Designing a nanobody against ribosomal protein L26

The target is 60S ribosomal protein L26 from Cryptophyceae, or possibly one domain of it: MKFSHQITRSKRKNRKKFSKSSSCERRRKMVSPLSKDLKIKYNVSSVPIRKEDEVQIIRGSFKGKRGKIVQCHRKNFHIFIDKIINAKTSKNSSYVPISPSNVIVTGINLNHDRKIFFSKKMSL

The starting binder is this nanobody: QVQLQESGGGLVQAGGSLRLSCAASGSSIEDLPVGWYRQAPGKQREFVAISLLEHTNYAGSVKGRFTISRDNAKNTVYLQMNSLEPEDTAVYYCNVRYGSDEYWGQGTQVTVSA

Computed backbone of the complex, before any changes:
Amino acid sequence: MKFSHQITRSKRKNRKKFSKSSSCERRRKMVSPLSKDLKIKYNVSSVPIRKEDEVQIIRGSFKGKRGKIVQCHRKNFHIFIDKIINAKTSKNSSYVPISPSNVIVTGINLNHDRKIFFSKKMSL
Amino acid sequence: QVQLQESGGGLVQAGGSLRLSCAASGSSIEDLPVGWYRQAPGKQREFVAISLLEHTNYAGSVKGRFTISRDNAKNTVYLQMNSLEPEDTAVYYCNVRYGSDEYWGQGTQVTVSA
């Protein structure tokens, strides 16, 4: 490729570039689409997922189930949703790790910074 | 914690106008997103309008005909509906979002006759 002549041959630079690129990719992968109604309401297609957002699962064994996000793990690209658990033992339960790509946001947890962001977006 | 009461619905002929009110109690709604939704018989509830801070947005089907406004001194939000059509017939709901929680009113019926 003519413009790809800028591709570096250094193994050290390539490892650093891949590491940084993977970190940026992990941040992008922690984004989920908004529900159809929310897309119209706020004029935004997708949002970085955060704790306390309400989501609906659209793929996998838990498809159709809804809940609030209790934890986000950016390193593993997982979210944990309230009431979506593996109750394998009588005293212990663990949250099922869910990918952000398998959910849609149906309710946004609005703190001060998010209010300003969405307010400006919805007027465009 | 927030209680919402809609009013101002009724029967109106096509081309007419109505003004809906949503009075809030329990907490101030000044800094909260307040919206209007509607639900026609046999259909899912759909977005109509929203007010948040200094900005507003509308569903495409009502843009230009409906106007949302606030009176923060009365803790009340309004929906001015002009050029009403029979397709606007629905129960209209006021909604406010506080953090991760949503609060809904009981709804007010709007009926537009041909």
């Amino acid at each position: 490729m003519k413009f790809s002549h800028q591709i570096t041959r250094s193994k050290r630079k390539n490892r650093k570039k891949f590491s940084k690129s993977s970190s940026c990719e992990r941040r992008r992968k922690m984004v989920s689409p908004l529900s159809k109604d929310l897309k119209i309401k706020y004029n935004v297609s997708s949002v970085p997922i955060r704790k306390e957002d309400e989501v609906q699962i659209i793929r996998g064994s838990f498809k159709g189930k809804r809940g609030k996000i209790v934890q986000c793990h950016r390193k593993n690209f997982h979210i944990f949703i309230d009431k979506i658990i593996n109750a394998k033992t009588s005293k212990n339960s663990s949250y099922v790790p869910i990918s952000p790509s398998n959910v849609i946001v149906t309710g946004i947890n609005l703190n001060h910074d998010r209010k300003i962001f969405f307010s400006k977006k919805m007027s465009l | 914690q927030v209680q919402l009461q809609e009013s101002g619905g009724g029967l109106v002929q096509a081309g007419g106008s109505l003004r809906l009110s949503c009075a809030a109690s329990g907490s101030s709604i000044e800094d909260l997103p307040v919206g209007w939704y509607r639900q026609a018989p046999g259909k899912q509830r759909e977005f109509v309008a929203i007010s948040l801070l200094e900005h507003t947005n509308y569903a495409g089907s009502v843009k230009g005909r409906f106007t949302i406004s606030r009176d923060n001194a009365k803790n009340t939000v309004y929906l001015q509906m002009n050029s009403l059509e029979p397709e606007d017939t629905a129960v209209y709901y006021c909604n406010v979002r506080y953090g991760s929680d949503e609060y809904w009113g009981q709804g007010t019926q709007v009926t537009v006759s041909a």

The site joins two helical stretches of the target, I40 to Y42 and K115 to S119, with loops around L110 and M122. The binder's CDR2 lies against the helices, its framework meets target I40 and K41, and CDR1 and CDR3 approach target L110. Numbering runs sequentially along each chain rather than by an antibody scheme.

Every structure and change in binding described here is predicted, and none is measured. Each design makes its swaps in the baseline, the best binder so far.

1. What happens if we make the swaps P33→I in CDR1 and L52→T in CDR2? The predicted effect is strongly negative. In the baseline, P33 rests on target L110, while L52 lies against target K115, S119 and M122. The new design cannot be placed reliably. Losing proline's rigidity or leucine's nonpolar surface could be responsible, but the pair does not tell us which.

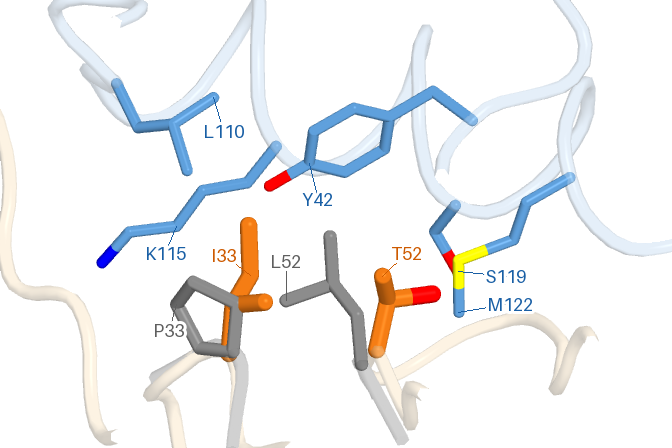
P33→I and L52→T are laid onto the baseline pose near target L110, K115, S119 and M122, with old side chains gray, new ones orange and target residues blue. These views use one predicted model apiece and draw its polar contacts as dashes; only those that persist from model to model count as bonds in the text.

2. How about L52→Y with N57→K, both in CDR2? Here the predicted effect is negative, and the binder sits differently. Its Y52 keeps target S119 and M122 but trades K115 for F118. Binder N57 hydrogen-bonds to the backbone of target I40 and K41, whereas the lysine only grazes target L124. Losing those bonds may matter, though the tyrosine could share the blame.

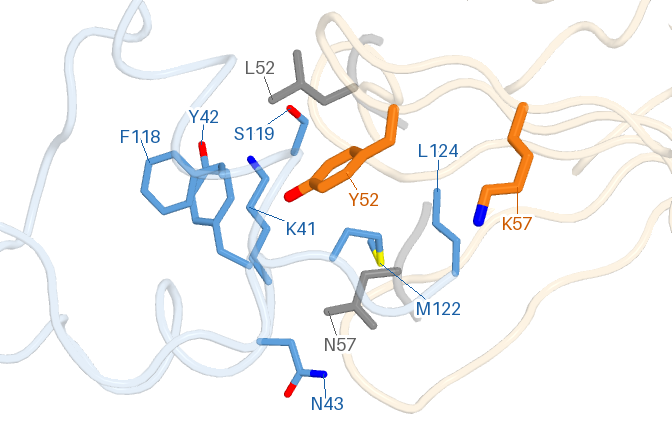
L52→Y and N57→K are shown with target K41, F118, S119, M122 and L124.

3. Does shortening an acidic side chain in CDR3, E102→D, matter? The predicted effect is neutral, so the baseline stays. Neither residue keeps a steady hold on the target. Elsewhere, binder R97 loses its salt bridge to target E54 and its contact with target G107, and binder D101 loses its bridge to target K68. This suggests that those charge pairs contribute little.

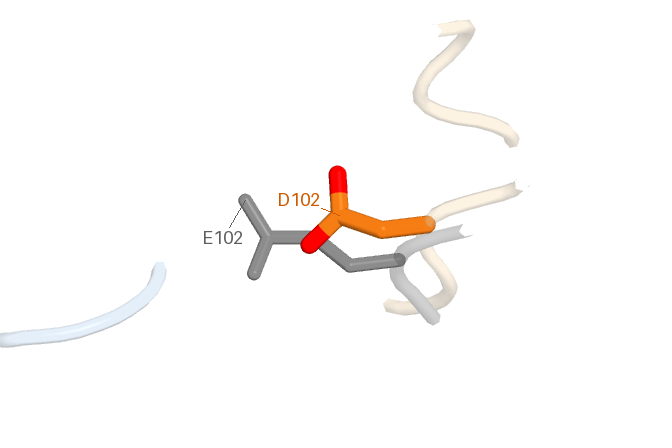
E102→D is shown with no target residue near enough to draw.

4. What do you expect from I50→R and L53→Y in CDR2? Together they have a negative predicted effect. The pose changes: binder position 50 leaves target K41, Y42 and M122 for L124, and position 53 leaves target I116 and S119 for K115. A charged group and a broad ring may be poor substitutes for compact nonpolar side chains here.

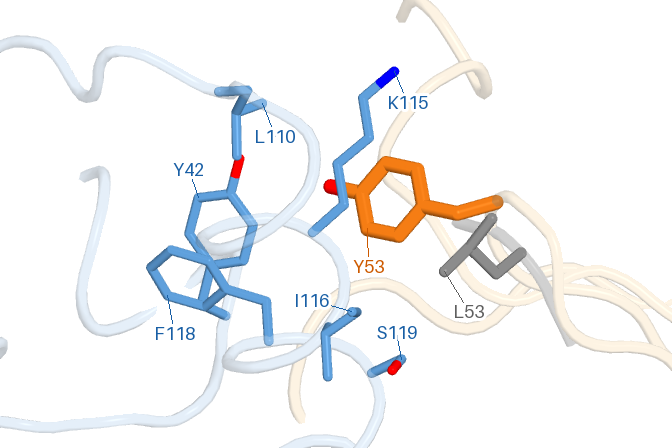
L53→Y is shown among target K115, I116, F118 and S119.

5. Suppose valine enters both CDR1 and CDR3, as P33→V and G99→V? The predicted effect is negative. Both original residues meet target L110, the proline by packing and the glycine through a hydrogen bond between backbones. Proline and glycine strongly influence loop shape, which may be disturbed, but the new design has no dependable pose to confirm it.

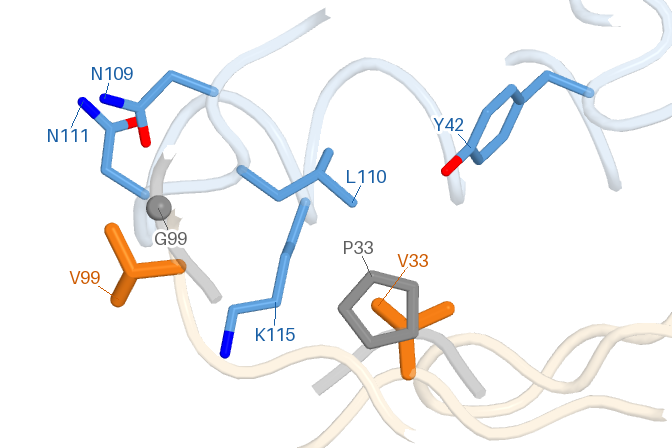
P33→V and G99→V appear with target N109, L110, N111 and K115.

6. And G99→T by itself? The predicted effect is positive, and this design becomes the baseline. Threonine keeps the backbone hydrogen bond to target L110, and binder R97 now leans on that leucine too. The new side chain adds no contact of its own, so the explanation is incomplete; it may help CDR3 settle against the target loop.

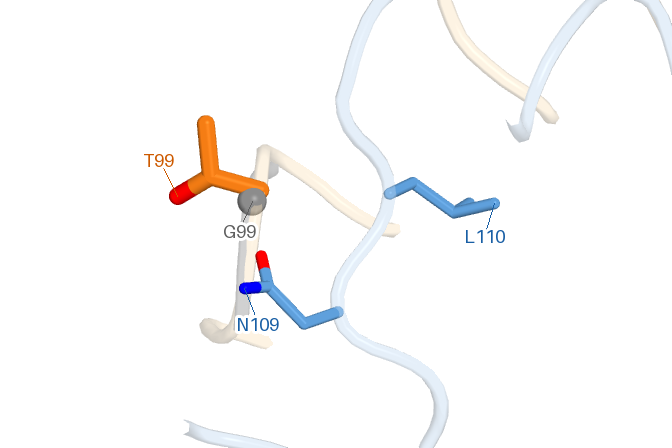
G99→T is shown beside target N109 and L110.

7. What does a large aromatic residue do in CDR1, as D31→W? Its predicted effect is strongly negative. Binder D31 makes a backbone hydrogen bond with target K115, and with tryptophan no convincing pose emerges. A backbone bond need not depend on the side chain, so the ring's bulk or greasiness is a plausible cause.

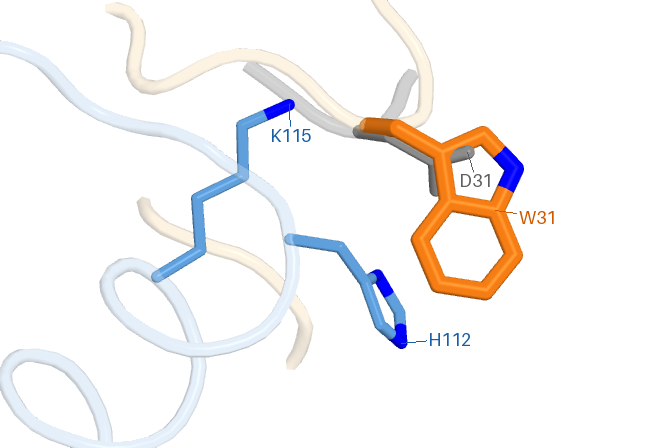
D31→W is shown near target H112 and K115.

8. How does the binder fare with N57→Q and T99→I? The pair has a large negative predicted effect. In the baseline, N57 bonds to the backbone of target I40 and K41, and T99 to that of target L110; the new arrangement is uncertain. Glutamine's extra carbon could push its amide out of register, but isoleucine also removes a hydroxyl, and we cannot separate the two.

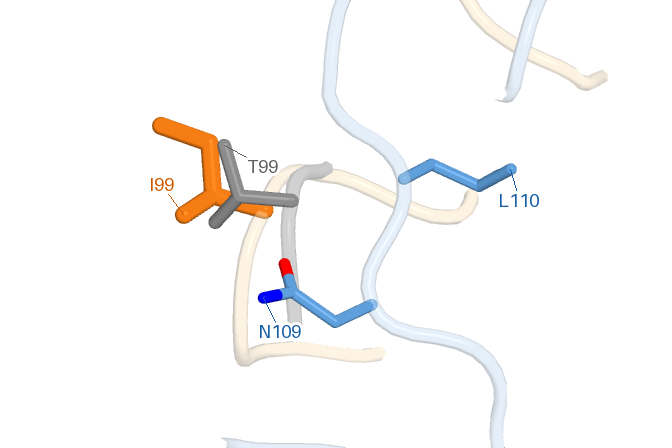
T99→I is laid onto the baseline pose beside target N109 and L110.

9. What if N57→V comes with S100→Y in CDR3? Again the predicted effect is strongly negative, with no trustworthy placement. Valine lacks the amide that suits binder N57 to the target backbone. Binder S100 only brushes target E52, E54, K68 and N109, and tyrosine might crowd them. Either swap could account for the loss.

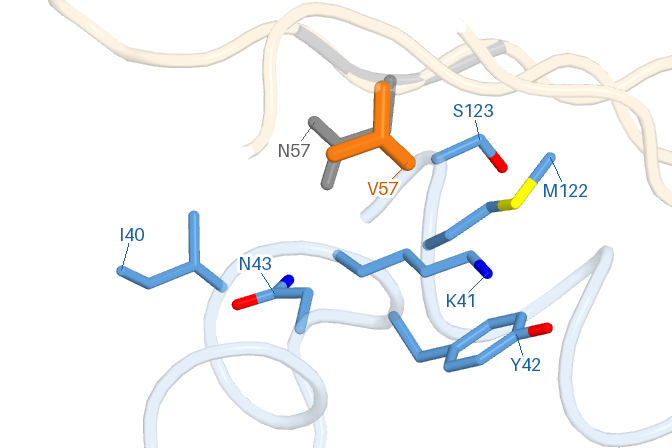
N57→V is laid onto the baseline pose near target I40, K41, Y42 and M122.

10. What comes of exchanging one hydrophobic residue for another, L53→F? The predicted effect is sharply negative. Binder L53 nestles against target K115, I116 and S119, while the phenylalanine design finds no reliable seat. Since this swap stands alone, we can infer that the helix surface selects for shape as well as hydrophobicity.

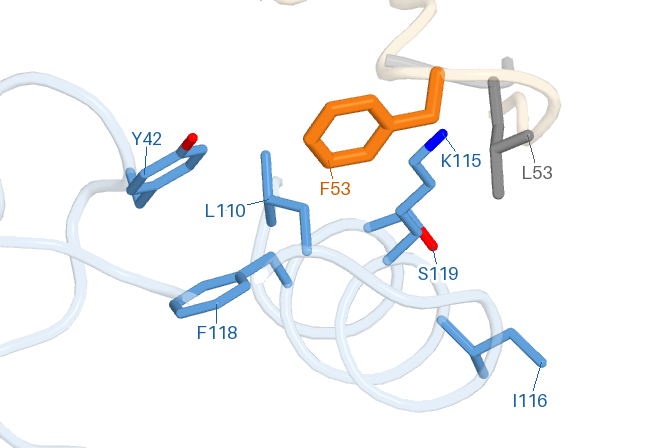
L53→F is shown with target K115, I116, F118 and S119.

11. And next door, L52→I? The predicted effect is negligible, and the swap is not kept. Isoleucine retains target K115, S119 and M122, adding contact with Y42 and a backbone hydrogen bond to S119. Elsewhere, binder R97 gains a hydrogen bond to target Y42 but approaches the like charge of target K41, and binder H55 loses its bond to target S123. Gains and losses may cancel.

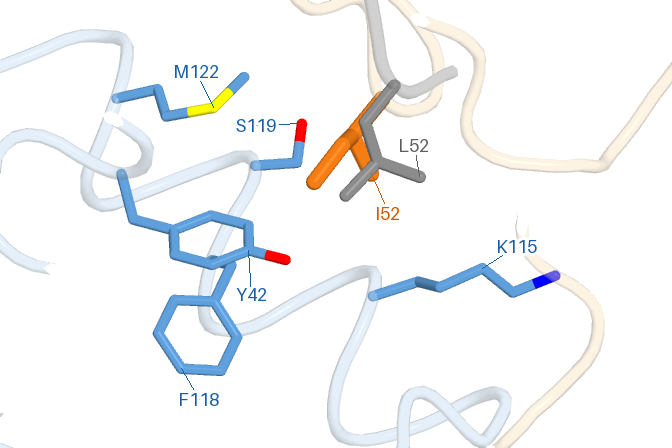
L52→I is shown among target Y42, K115, S119 and M122.

12. Where do L53→W and T99→S take us? Their predicted effect is strongly negative. The baseline's packing on target K115, I116 and S119 and its backbone bond to target L110 give way to an unresolved pose. Given the phenylalanine result, tryptophan is the likelier culprit, although serine is not cleared.

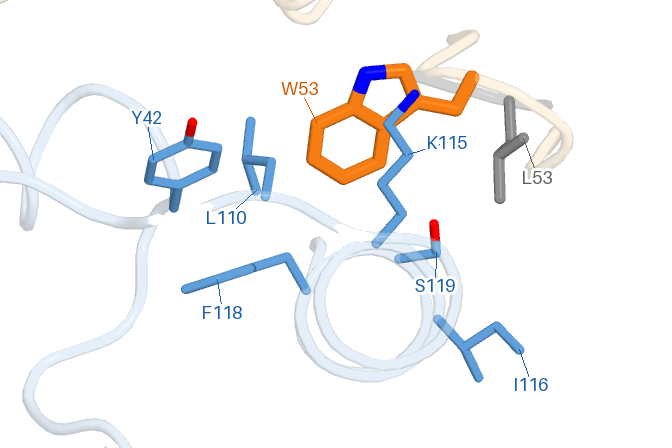
L53→W appears with target K115, I116, F118 and S119.

13. What about removing a charge from CDR1 with D31→Q? Predicted binding is essentially unchanged, and the baseline keeps D31. Glutamine preserves the backbone hydrogen bond with target K115. The negative charge therefore seems dispensable, even beside a lysine, and its loss is unlikely to explain the tryptophan result.

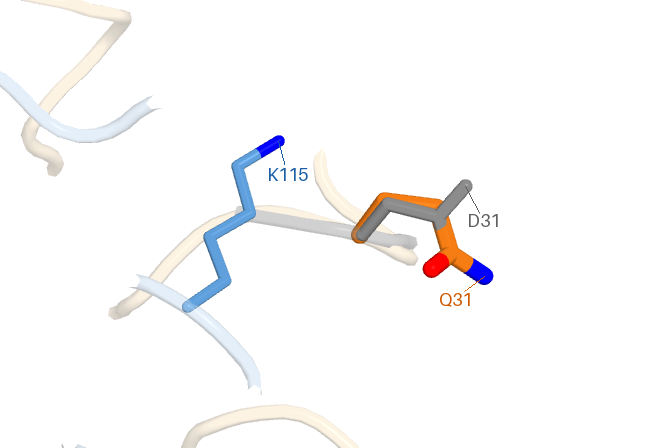
D31→Q is shown beside target K115.

14. Now what if D31→Q is joined by L53→T? The predicted effect is large and negative, and the binder's position becomes uncertain. Because D31→Q alone is neutral, suspicion falls on the threonine. Shorter and more polar than leucine, it probably covers target K115, I116 and S119 poorly.

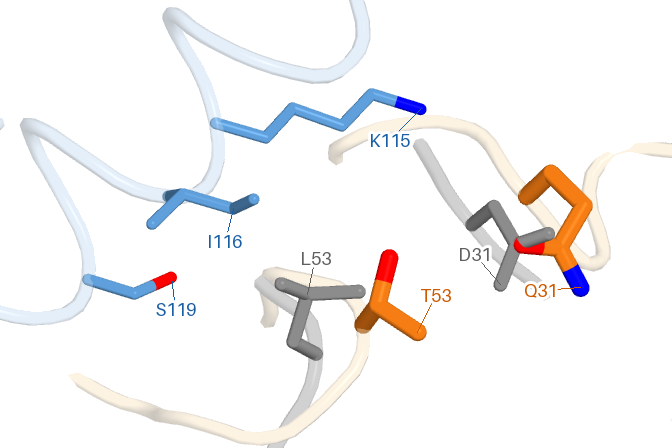
D31→Q and L53→T are shown with target K115, I116 and S119.

15. What does I50→R do without a partner swap? Alone, it has a strongly negative predicted effect. Binder I50 sits against target K41, Y42 and M122, and the arginine design yields no credible pose. A long, positive side chain plausibly fits badly in a largely nonpolar contact bordered by a lysine.

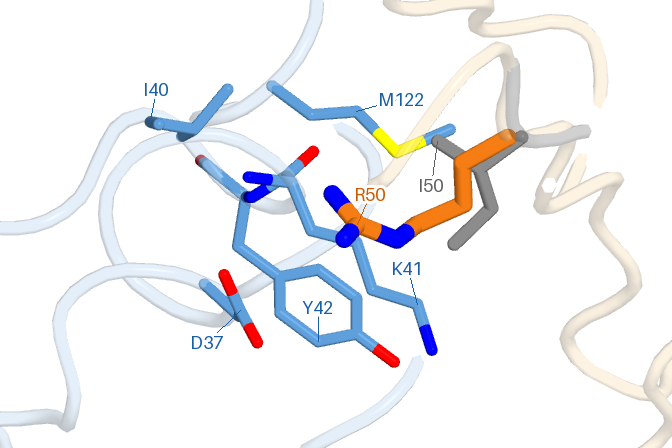
I50→R is laid onto the baseline pose near target K41, Y42 and M122.

16. How would you judge L53→V with T56→I, both in CDR2? The predicted effect is heavily negative, leaving no clear pose. Valine may be too short to cover target K115, I116 and S119 as leucine does. Binder T56 only skims target M122 and S123, but its replacement could contribute as well.

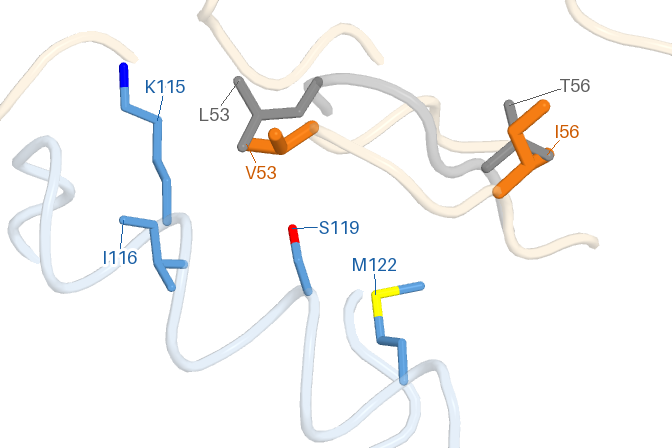
L53→V and T56→I appear with target K115, I116, S119 and M122.

17. What about a ring at that second position, T56→F? The predicted effect is neutral, and the baseline stands. Like threonine, phenylalanine makes only glancing contact with target M122 and S123. This side chain seems to lie at the rim, where added bulk finds little to hold.

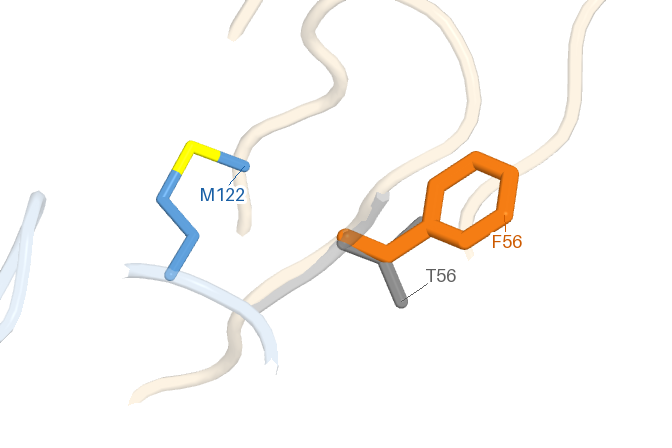
T56→F is shown beside target M122.

18. What follows from H55→R in CDR2 with R97→Q in CDR3? The predicted effect is positive, and both swaps enter the baseline. Binder H55 touches target S119 and hydrogen-bonds to S123; arginine still touches both, extends to target M122 and L124, and bonds instead to the M122 backbone. Binder Q97 gives up target G107 and the salt bridge to E54, yet keeps target L110 and the bond to the I108 backbone. Hydrogen bonds also form between the backbones of binder T56 and target S123, and from binder S100 to target N109. Arginine's reach is an attractive explanation, but neither swap is tested alone.

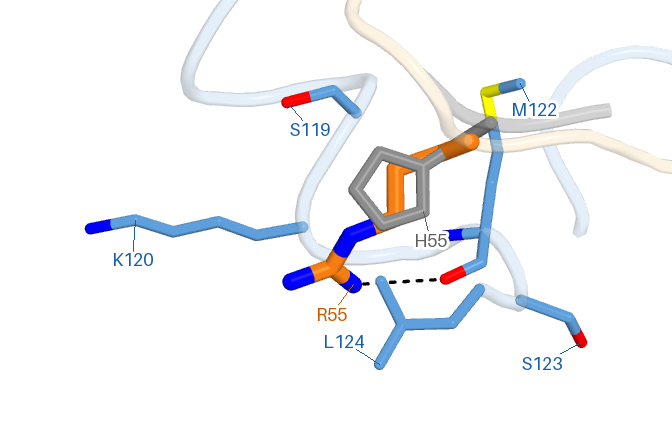
H55→R is shown with target S119, M122, S123 and L124.

19. Does an acid in place of a CDR3 aromatic, Y98→E, change anything? The predicted effect is close to nil, so the binder keeps Y98. Neither side chain engages the target consistently, which probably explains why so large a chemical change matters so little.

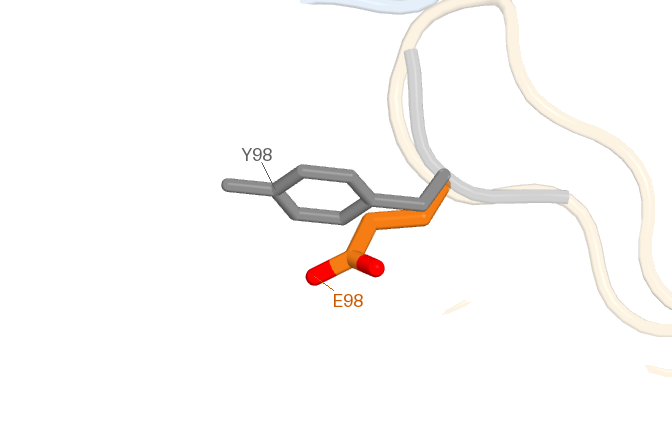
Y98→E is shown with no target residue close enough to draw.

The best design overall carries H55→R, R97→Q and G99→T: QVQLQESGGGLVQAGGSLRLSCAASGSSIEDLPVGWYRQAPGKQREFVAISLLERTNYAGSVKGRFTISRDNAKNTVYLQMNSLEPEDTAVYYCNVQYTSDEYWGQGTQVTVSA

Relative to the start, the combined predicted effect is strongly positive, though confidence in the modelled interface is only moderate.

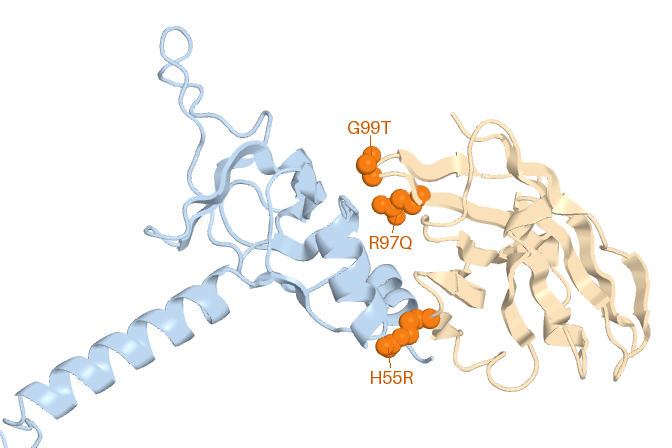
The whole final complex is shown with the target pale blue, the binder pale orange and the side chains that differ from the start as orange spheres.

So what does this target want from a binder? The predictions favor an aliphatic core in CDR2: isoleucine at 50 against target K41, Y42 and M122, leucine or isoleucine at 52, and leucine at 53 against target K115, I116 and S119. Around that core, the best design retains binder Y37 and F47 on target K41, and binder P33 on target L110.

They also favor hydrogen bonds to the target's backbone, from asparagine at binder position 57, the main chain of threonine at 99, and arginine at 55 paired with glutamine at 97. The starting CDR3 salt bridges appear expendable, and binder positions 56, 98 and 102 each tolerate a lone swap without gain. The predictions argue against arginine at 50, tryptophan at 31, and aromatic or shorter side chains at 53. Replacing binder P33 or N57 also looks risky, although that evidence comes only from paired swaps.